The binder covered a surface of bacterial NADH-quinone oxidoreductase subunit C that ran from the face of a β-sheet, across a helix with both charged and hydrophobic side chains, to a stretch of loops. It was a minibinder of 86 residues. All structures and effects on binding described here were computed, and none was measured in the laboratory.

Target sequence: MTDPVEAQAIFDTLKGKFGDAVVELQSEGFSPAFIVVAPAAVNGIARFLKDDPALSFDSLMSLSGVDYKDRLAVAYHLHSMKLRHAIGMKAFLPSEAPSLPTVDDVWPAANFQEREAYDLFGIGFEGSKDLRRILLPEDWEGHPLRKDYKYPDFYHGIKV

Starting binder sequence: MSIEEFLKEFKGEPGYDRLSRLLFTFERLVNISSDEKEKEKKIKELAQAGKKIMEKVRKEGLSDKKANIILQIELLKEIKKILDKQ

Predicted structure:
């Protein structure tokens, strides 16, 4: 767990470098805190978080889609094994045509988890070379973890 | 009990692939939105649902293909139900 002072310092560093693309720090009710970033900046910010010696976020611990009903998000839990600190990163997306840049060129572990978010929530990852369903069959209709999703009555003759 | 320990009982059985994948996917989903106690509770709830389905697969002698389809459908419904409650 990164203490609140350290999370604020990380936020201030990102805000200084990326300006308005770094939107807010969400500390209340989160451990670790989440830094909210503009979707278009996610790859650049991710690379800086990984490569900067004072940050060294070398590990993507988890990546997942979230549906807040009015909008979607991608949430990233990042860890530095080298420096032993953690931070969250989050990007909010519209419910229609949600997409943002891939970070699989920053952390290879992102590839599988981005495909999960695509599969379950319909979130696109720009620059991903083979973004296809990994859990659901290719002929499955829709993205079942969307809050407004309604299951079909049958799938290949099996009642759902 | 960890997901890995839970899964040992079912290794090699029809439906194992979907049971395993969906439990680990769910772990990632709850890491985002829950404190540690709530994460454990939610994972245990889904694992129990999975166990009941695996017991049905055993009893009915279902093929691996059919077992995985049923697990996919039923566990995804349970995942959505748990997540929609927060």
């Amino acid at each position: 767990m990164t203490d609140p002072v350290e999370a604020q310092a990380i936020f201030d560093t990102l805000k200084g470098k990326f300006g308005d693309a770094v939107v807010e720090l969400q500390s209340e009710g989160f451990s670790p805190a989440f830094i909210v970033v503009a979707p278009a900046a996610v790859n650049g910010i991710a690379r800086f978080l990984k490569d900067d010696p004072a940050l060294s976020f070398d590990s993507l611990m988890s990546l997942s889609g979230v549906d807040y009903k009015d909008r979607l998000a991608v949430a990233y839990h990042l860890h530095s094994m080298k420096l032993r600190h953690a931070i969250g990163m989050k990007a909010f997306l519209p419910s229609e045509a949600p997409s943002l840049p891939t970070v699989d060129d920053v952390w290879p572990a992102a590839n599988f988890q981005e495909r999960e978010a695509y599969d379950l929530f319909g979130i696109g990852f720009e620059g991903s070379k083979d973004l296809r369903r990994i859990l659901l069959p290719e002929d499955w209709e829709g993205h079942p973890l969307r809050k407004d999703y309604k299951y079909p009555d049958f799938y290949h003759g099996i009642k759902v | 009990m960890s997901i890995e320990e839970f899964l040992k009982e079912f290794k090699g059985e029809p439906g194992y692939d979907r049971l395993s994948r969906l439990l680990f996917t769910f772990e990632r989903l709850v890491n985002i939105s829950s404190d540690e106690k709530e994460k454990e509770k939610k994972i245990k709830e889904l694992a129990q649902a999975g166990k009941k389905i695996m017991e049905k697969v055993r009893k009915e002698g279902l093929s691996d293909k059919k077992a995985n389809i049923i697990l996919q459908i039923e566990l995804l419904k349970e995942i959505k139900k748990i997540l929609d409650k927060q």

On the binder's second helix, Ile32 rested on the target's sheet, Leu29 touched target Phe121 and Leu145, and Thr25 and Arg28 engaged target Glu116. The fourth helix lay along the loops, from target Leu136 to Val160. Each mutant was made from, and compared with, the best design so far, called the incumbent.

## Mutant 1: positions 25, 29 and 32

Valine in place of Thr25, arginine in place of Leu29 and alanine in place of Ile32 were together predicted to destabilize the complex. Valine lacked the hydroxyl that had hydrogen-bonded to target Glu116. Arginine left the target's hydrophobic Phe121 and Leu145 for Ser64 and the Gly65 backbone. Where isoleucine had covered target Ser64, Ala75 and His77, alanine reached only His77. Any of these losses could have contributed.

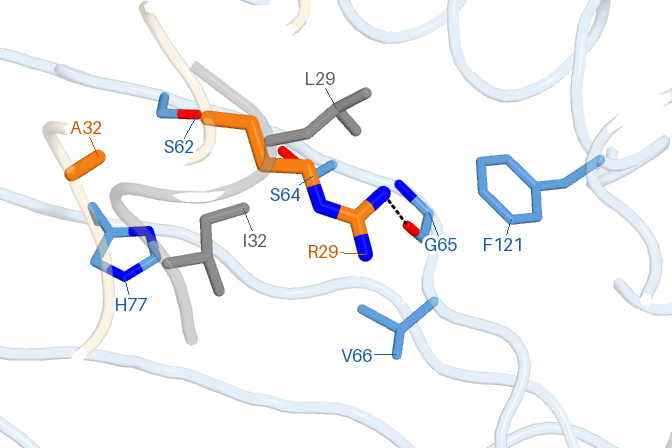
Alanine in place of Ile32 and arginine in place of Leu29 near target Ser64, Gly65, His77 and Phe121, with the old binder laid onto the new pose (old side chains gray, new ones orange, target residues blue). Dashes in these pictures mark polar contacts in a single prediction; some don't hold up in repeat predictions, and the text doesn't count them.

## Mutant 2: positions 32 and 79

With leucine in place of Ile32 and tyrosine in place of Ile79, the predicted destabilization was large. Leucine kept the isoleucine's partners and added target Phe34, Ser62 and Leu63. On the fourth helix, tyrosine lay against target Leu145 as isoleucine had, although binder Leu29 lost that contact. The contacts did not explain so large a penalty.

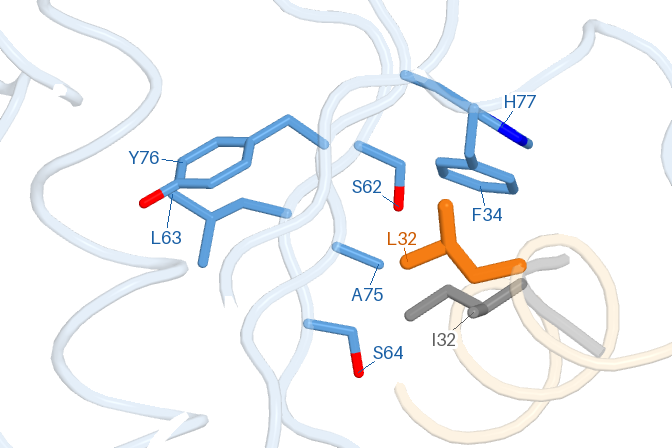
Leucine in place of Ile32 beside target Phe34, Ser62, Leu63, Ser64, Ala75 and His77.

## Mutant 3: positions 28, 32 and 83

Methionine in place of Arg28, histidine in place of Ile32 and valine in place of Leu83 gave a complex predicted to be less stable. Uncharged methionine still touched target Gln113 but could not keep the salt bridge to Glu116. The more polar histidine abandoned the isoleucine's site for target Phe34 and Val66. Position 83, already marginal, had no lasting contact as valine.

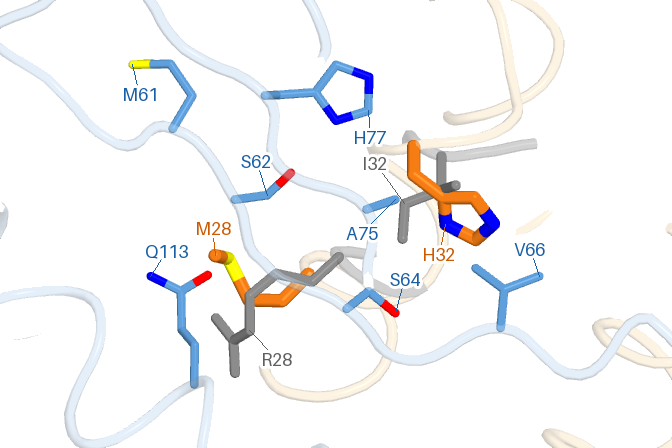
Histidine in place of Ile32 and methionine in place of Arg28 near target Ser62, Ser64, Val66, His77 and Gln113.

## Mutant 4: positions 33 and 72

Threonine in place of Ser33 and arginine in place of Gln72 were predicted to stabilize the complex, and this mutant became the incumbent. Serine had made no lasting contact, whereas threonine, larger by a methyl group, reached target Val66. Glutamine had rested against target Leu136; arginine instead hydrogen-bonded to the Leu135 backbone, a bond that binder Arg18 gave up. Long hydrogen-bond donors suit exposed loop carbonyls, but either mutation could have supplied the gain.

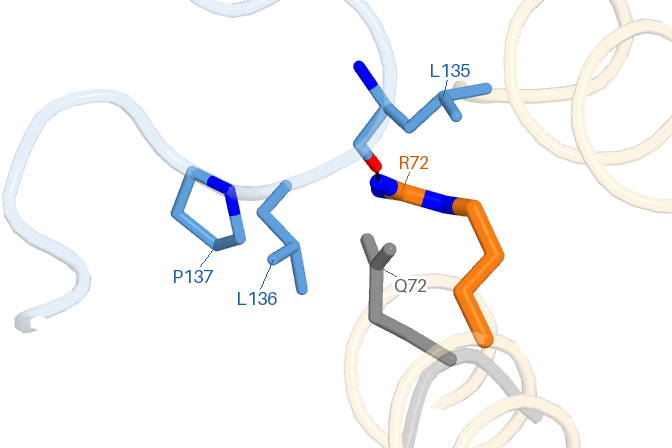
Arginine in place of Gln72 beside target Leu135, Leu136 and Pro137.

## Mutant 5: positions 32 and 80

The complex was predicted to lose stability with leucine in place of Ile32 and tyrosine in place of Lys80. This time leucine touched only target His77, so its broader reach in mutant 2 was not a dependable feature. Tyrosine settled against target Leu145 and gave up the lysine's hydrogen bonds to the backbone of Arg146 and Lys147, a loop that may favor a flexible, charged donor.

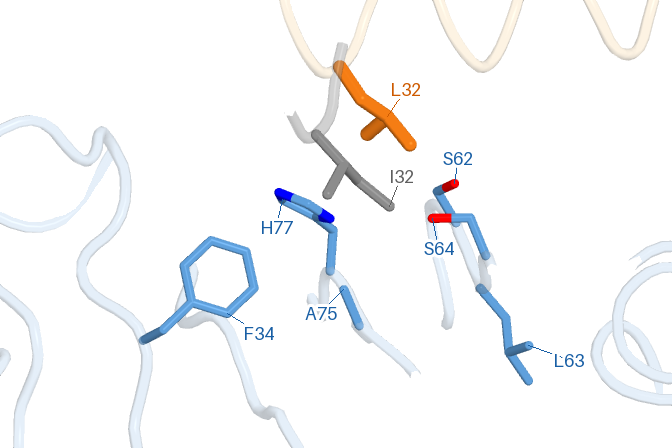
Leucine in place of Ile32 with target Ser64, Ala75, His77 and neighboring residues.

## Mutant 6: positions 21, 28 and 73

Tyrosine in place of Arg21, glutamine in place of Arg28 and valine in place of Ile73 were predicted to destabilize the complex severely. Arg21 had lain against target Phe112, Ile134 and Leu135, while tyrosine only grazed Glu116 and Leu135. Glutamine kept target Ser62 but lost Gln113 and the Glu116 salt bridge. The shorter valine retained target Trp140, Tyr151 and Val160 but not Tyr155. Both binder helices thus gave up contacts.

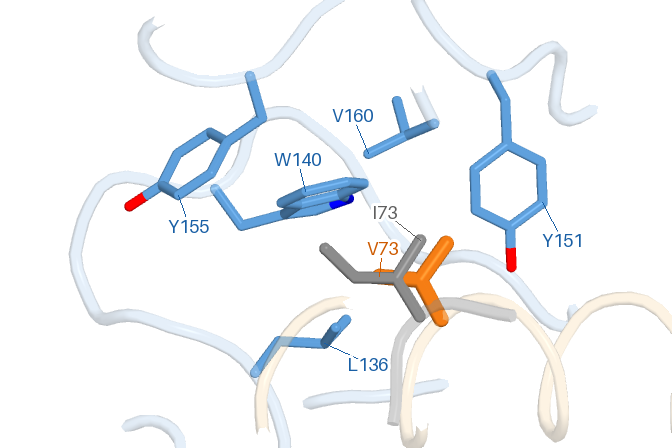
Valine in place of Ile73 among target Trp140, Tyr151, Tyr155 and Val160.

## Mutant 7: positions 21 and 29

Lysine in place of Arg21, combined with valine in place of Leu29, lowered the predicted stability of the complex. Lysine preserved the charge but held none of the arginine's contacts, perhaps because it lacked the broad guanidinium group. Valine, shorter than leucine, lost target Phe121 and only brushed Ser64.

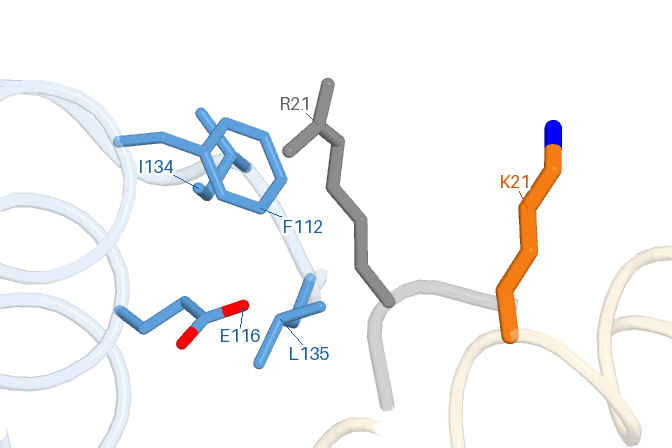
Lysine in place of Arg21 near target Phe112, Glu116, Ile134 and Leu135.

## Mutant 8: positions 18, 32 and 62

Destabilization was predicted for phenylalanine in place of Arg18, methionine in place of Ile32 and phenylalanine in place of Leu62. Phe18 turned a faint contact with target Leu135 into a steady one, and methionine spread across the sheet to add target Phe34, Ser62, Leu63 and Tyr76. Phe62, in a binder loop, lost a slight contact with target Ile158. Elsewhere, binder Ile69 and Leu76 lost target Pro137 and Leu120, respectively. Wider coverage of the sheet did not ensure a better design.

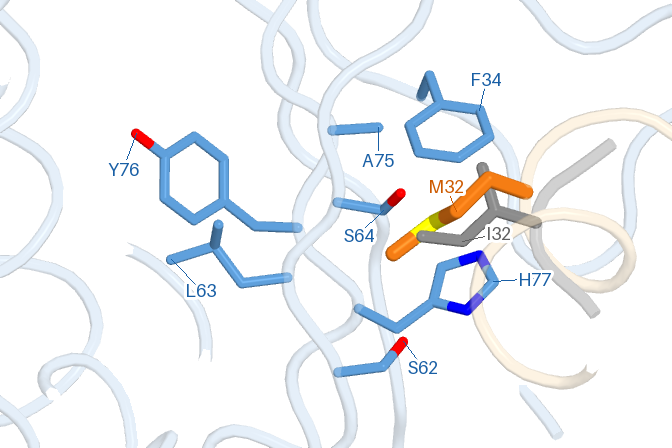
Methionine in place of Ile32 over target Phe34, Ser62, Ser64, Ala75, Tyr76 and His77.

## Mutant 9: positions 62, 73 and 77

This mutant carried methionine in place of Leu62, tyrosine in place of Ile73 and methionine in place of Lys77, and was predicted to destabilize the complex. Met62 made no lasting contact. Tyrosine kept the isoleucine's largely aromatic surroundings and added target Pro152. Met77 still lay against target Tyr151, but the hydrogen bonds to that residue and to the Val160 backbone disappeared, a possible source of the penalty.

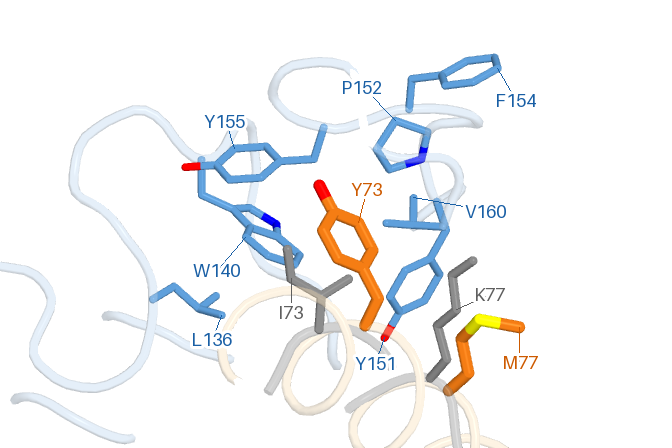
Tyrosine in place of Ile73 and methionine in place of Lys77 near target Trp140, Tyr151, Pro152, Tyr155 and Val160.

## Mutant 10: positions 21, 66 and 72

Glutamate in place of Arg21, asparagine in place of Lys66 and alanine in place of Arg72 were predicted to make the complex less stable. Glutamate kept only a trace of contact with target Leu135, and asparagine lost target Ile158. Alanine could not hydrogen-bond to the target's Leu135 backbone, although binder Arg18 resumed that role. Each mutation shortened a basic side chain, so the costs of lost reach and lost charge could not be separated.

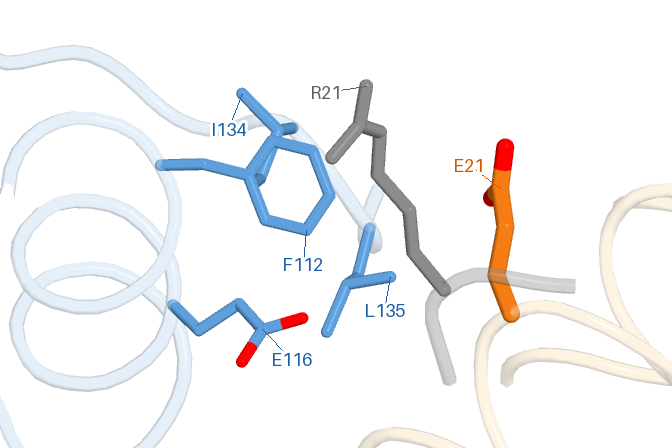
Glutamate in place of Arg21 near target Phe112, Glu116, Ile134 and Leu135.

## Mutant 11: positions 31 and 32

Introducing histidine in place of Asn31 and arginine in place of Ile32 was predicted to destabilize the complex. Neither new side chain held on to the target. Asparagine had only grazed target His77, so the loss of the isoleucine's packing was the likelier cause. A long, charged side chain would be costly to bury against this mostly uncharged patch.

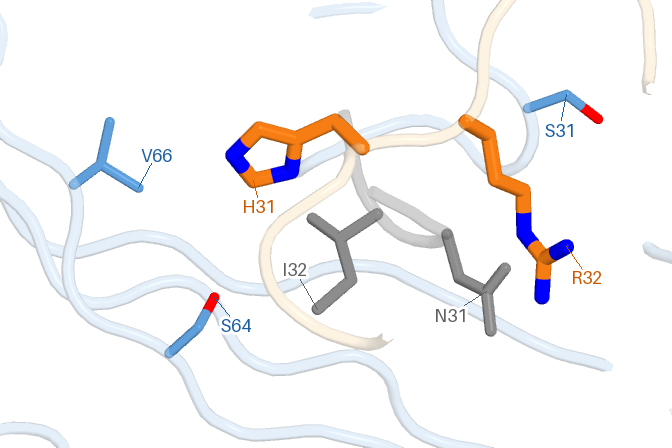
Arginine in place of Ile32 and histidine in place of Asn31 near target Ser31, Ser64 and Val66, with the old binder laid onto the new pose.

## Mutant 12: positions 72 and 77

Predicted stability fell with asparagine in place of Arg72 and histidine in place of Lys77. Asparagine preserved the hydrogen bond to the target's Leu135 backbone. Histidine stayed against target Tyr151 but, like methionine before it, lost the hydrogen bonds to Tyr151 and Val160. Binder Ile69 also slipped off target Pro137 and Tyr155, and the fourth helix lost positive charge.

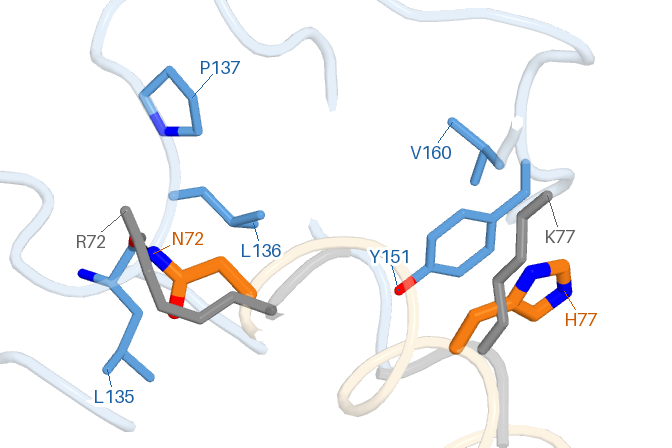
Asparagine in place of Arg72 and histidine in place of Lys77 near target Leu135, Tyr151 and Val160.

## Mutant 13: positions 28, 72 and 76

Methionine in place of Arg28, tryptophan in place of Arg72 and methionine in place of Leu76 produced a large predicted destabilization. Met28 lost target Gln113 and the Glu116 salt bridge. Tryptophan lay against target Leu135 and Leu136 without the arginine's backbone hydrogen bond, and Met76 exchanged target Leu136 for Pro144. Hydrophobic contact apparently could not replace the polar interactions.

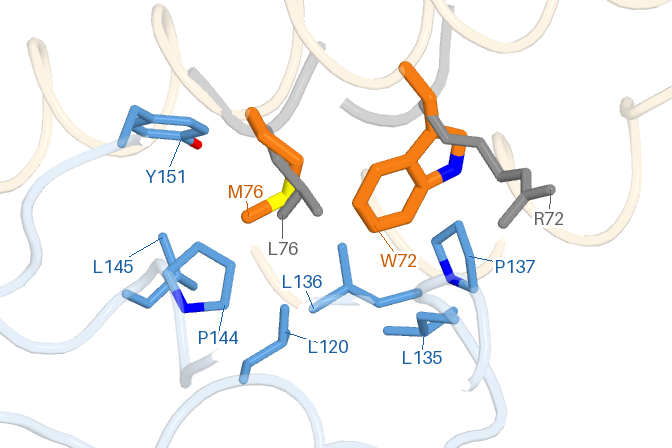
Tryptophan in place of Arg72 and methionine in place of Leu76 among target Leu120, Leu135, Leu136, Pro144 and Leu145.

## Mutant 14: positions 28, 77 and 84

The combination of tyrosine in place of Arg28, leucine in place of Lys77 and glutamate in place of Asp84 was predicted to destabilize the complex strongly. Tyrosine lay on the sheet at target Ser62, Ser64 and His77, leaving the Glu116 salt bridge broken. Leucine touched target Tyr151 and Val160 without hydrogen bonds. Glutamate, though as acidic as aspartate, lost the salt bridge to target Lys147, suggesting that length mattered as well as charge.

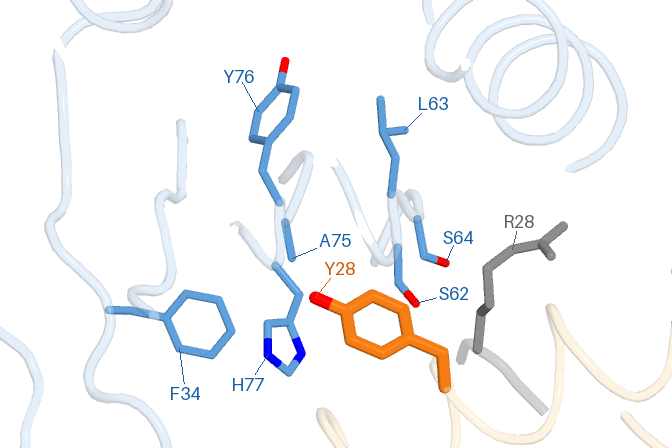
Tyrosine in place of Arg28 beside target Ser62, Ser64 and His77.

## Mutant 15: positions 25, 70 and 77

For tyrosine in place of Thr25, lysine in place of Ile70 and tyrosine in place of Lys77, the prediction was a much less stable complex. Tyr25 reached target Ser64, Leu120, Phe121 and the Gly65 backbone but, like valine earlier, lacked the hydrogen bond to Glu116. Lys70 kept target Ile158 and added a bond to the Lys159 backbone. Tyr77 retained only packing against target Tyr151. The hydrogen bonds lost may have mattered more than the contacts gained.

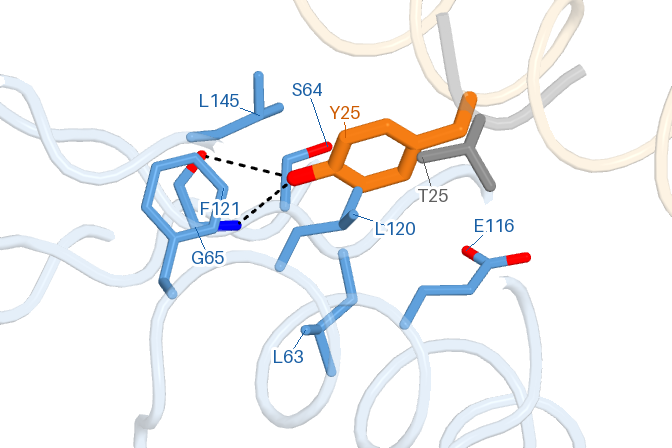
Tyrosine in place of Thr25 among target Ser64, Gly65, Glu116, Leu120 and Phe121.

## Mutant 16: positions 19, 36 and 80

Phenylalanine in place of Leu19, aspartate in place of Glu36 and arginine in place of Lys80 were predicted to stabilize the complex, making this mutant the incumbent. Position 19 had no lasting target contact before or after. Unlike the glutamate, Asp36 on the third helix settled against the target's Gly29–Ser31 loop and hydrogen-bonded to the backbone of Gly29 and Ser31. Arginine kept the lysine's bond to the target's Lys147 backbone and exchanged Arg146 for Tyr149. Either polar change could have helped, but neither was tested alone.

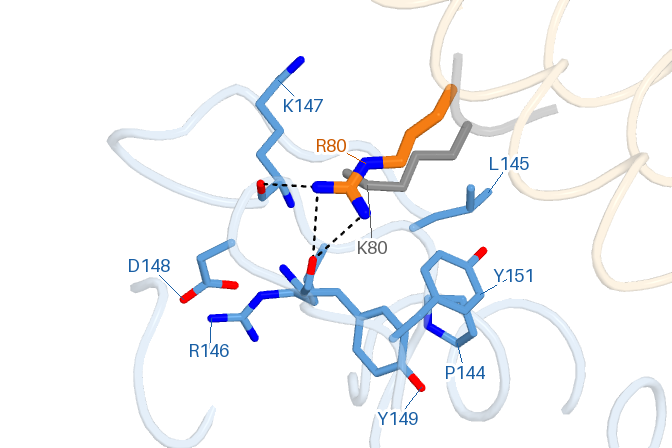
Arginine in place of Lys80 beside target Arg146, Lys147 and Tyr149.

## Mutant 17: positions 21, 32 and 48

Lysine in place of Arg21, alanine in place of Ile32 and glutamate in place of Gln48 were predicted to destabilize the complex greatly. Arg21 no longer had a lasting contact in the incumbent, lysine only brushed target Leu135, and position 48 stayed out of the interface. The likeliest cause was alanine, which only skimmed the sheet where isoleucine had engaged target Phe34, Ser62, Ala75, Tyr76 and His77. Binder Asp35 and Asp36 also lost target Gly29.

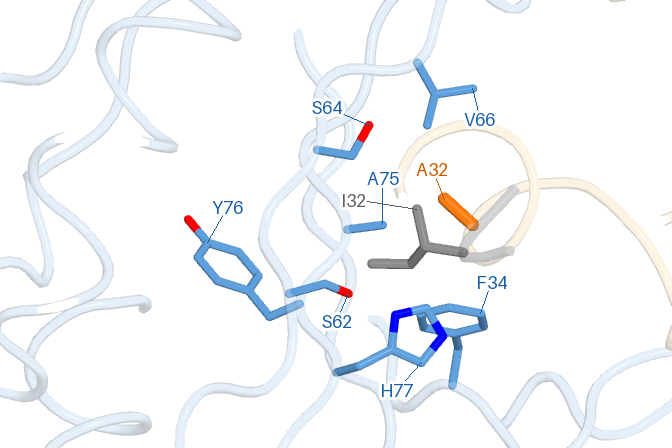
Alanine in place of Ile32 facing target Phe34, Ser62, Ala75, Tyr76 and His77.

## Mutant 18: positions 28 and 29

A less stable complex was predicted with glutamate in place of Arg28 and phenylalanine in place of Leu29. Phenylalanine kept target Phe121 and added Ser64. Glutamate touched only target Ser62, forfeiting the hydrogen bond to Gln113 and the salt bridge to Glu116, which it would be expected to repel. The charge reversal was the more plausible cause.

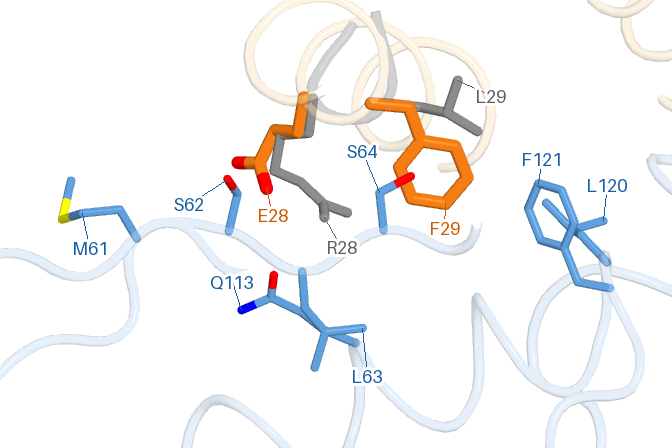
Glutamate in place of Arg28 and phenylalanine in place of Leu29 near target Ser62, Ser64, Gln113 and Phe121.

## The final design and the target's preferences

Mutant 16 was the best design overall. It carried Thr33 and Arg72 from mutant 4 along with Phe19, Asp36 and Arg80. Its complex was predicted to be far more stable than the starting one, and its interface was modelled with confidence.

Final binder sequence: MSIEEFLKEFKGEPGYDRFSRLLFTFERLVNITSDDKEKEKKIKELAQAGKKIMEKVRKEGLSDKKANIILRIELLKEIRKILDKQ

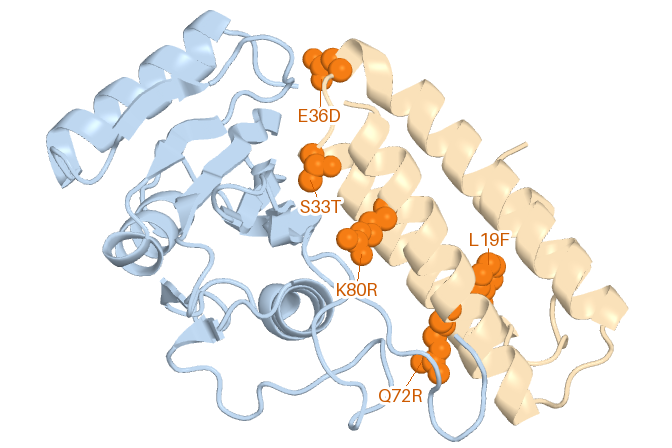
The final complex, with the target in pale blue, the binder in pale orange and the side chains that differ from the start as orange spheres.

Because mutations always came in groups, preferences at single positions were inferences. On the binder's second helix, the predictions favored isoleucine at 32 against the target's sheet, leucine at 29 against target Phe121, a small hydroxyl-bearing side chain at 25 for target Glu116, and arginine at 28 for target Gln113 and Glu116. On the fourth helix, they favored aliphatic side chains at 73 and 76 against the target's hydrophobic loop residues, and lysine at 77 beside target Tyr151, although that lysine kept only its packing in the final model.

Around this core, the favored designs had arginines at binder positions 72 and 80 bonding to target backbone, threonine at 33 against target Val66, and aspartates at 36 and 84 meeting the target's Gly29–Ser31 loop and Lys147, respectively. The predictions argued against removing the positive charge at binder positions 28 and 77, replacing Ile32 even with a similar hydrophobic residue, and trading hydrogen bonds or salt bridges for bulkier nonpolar contact.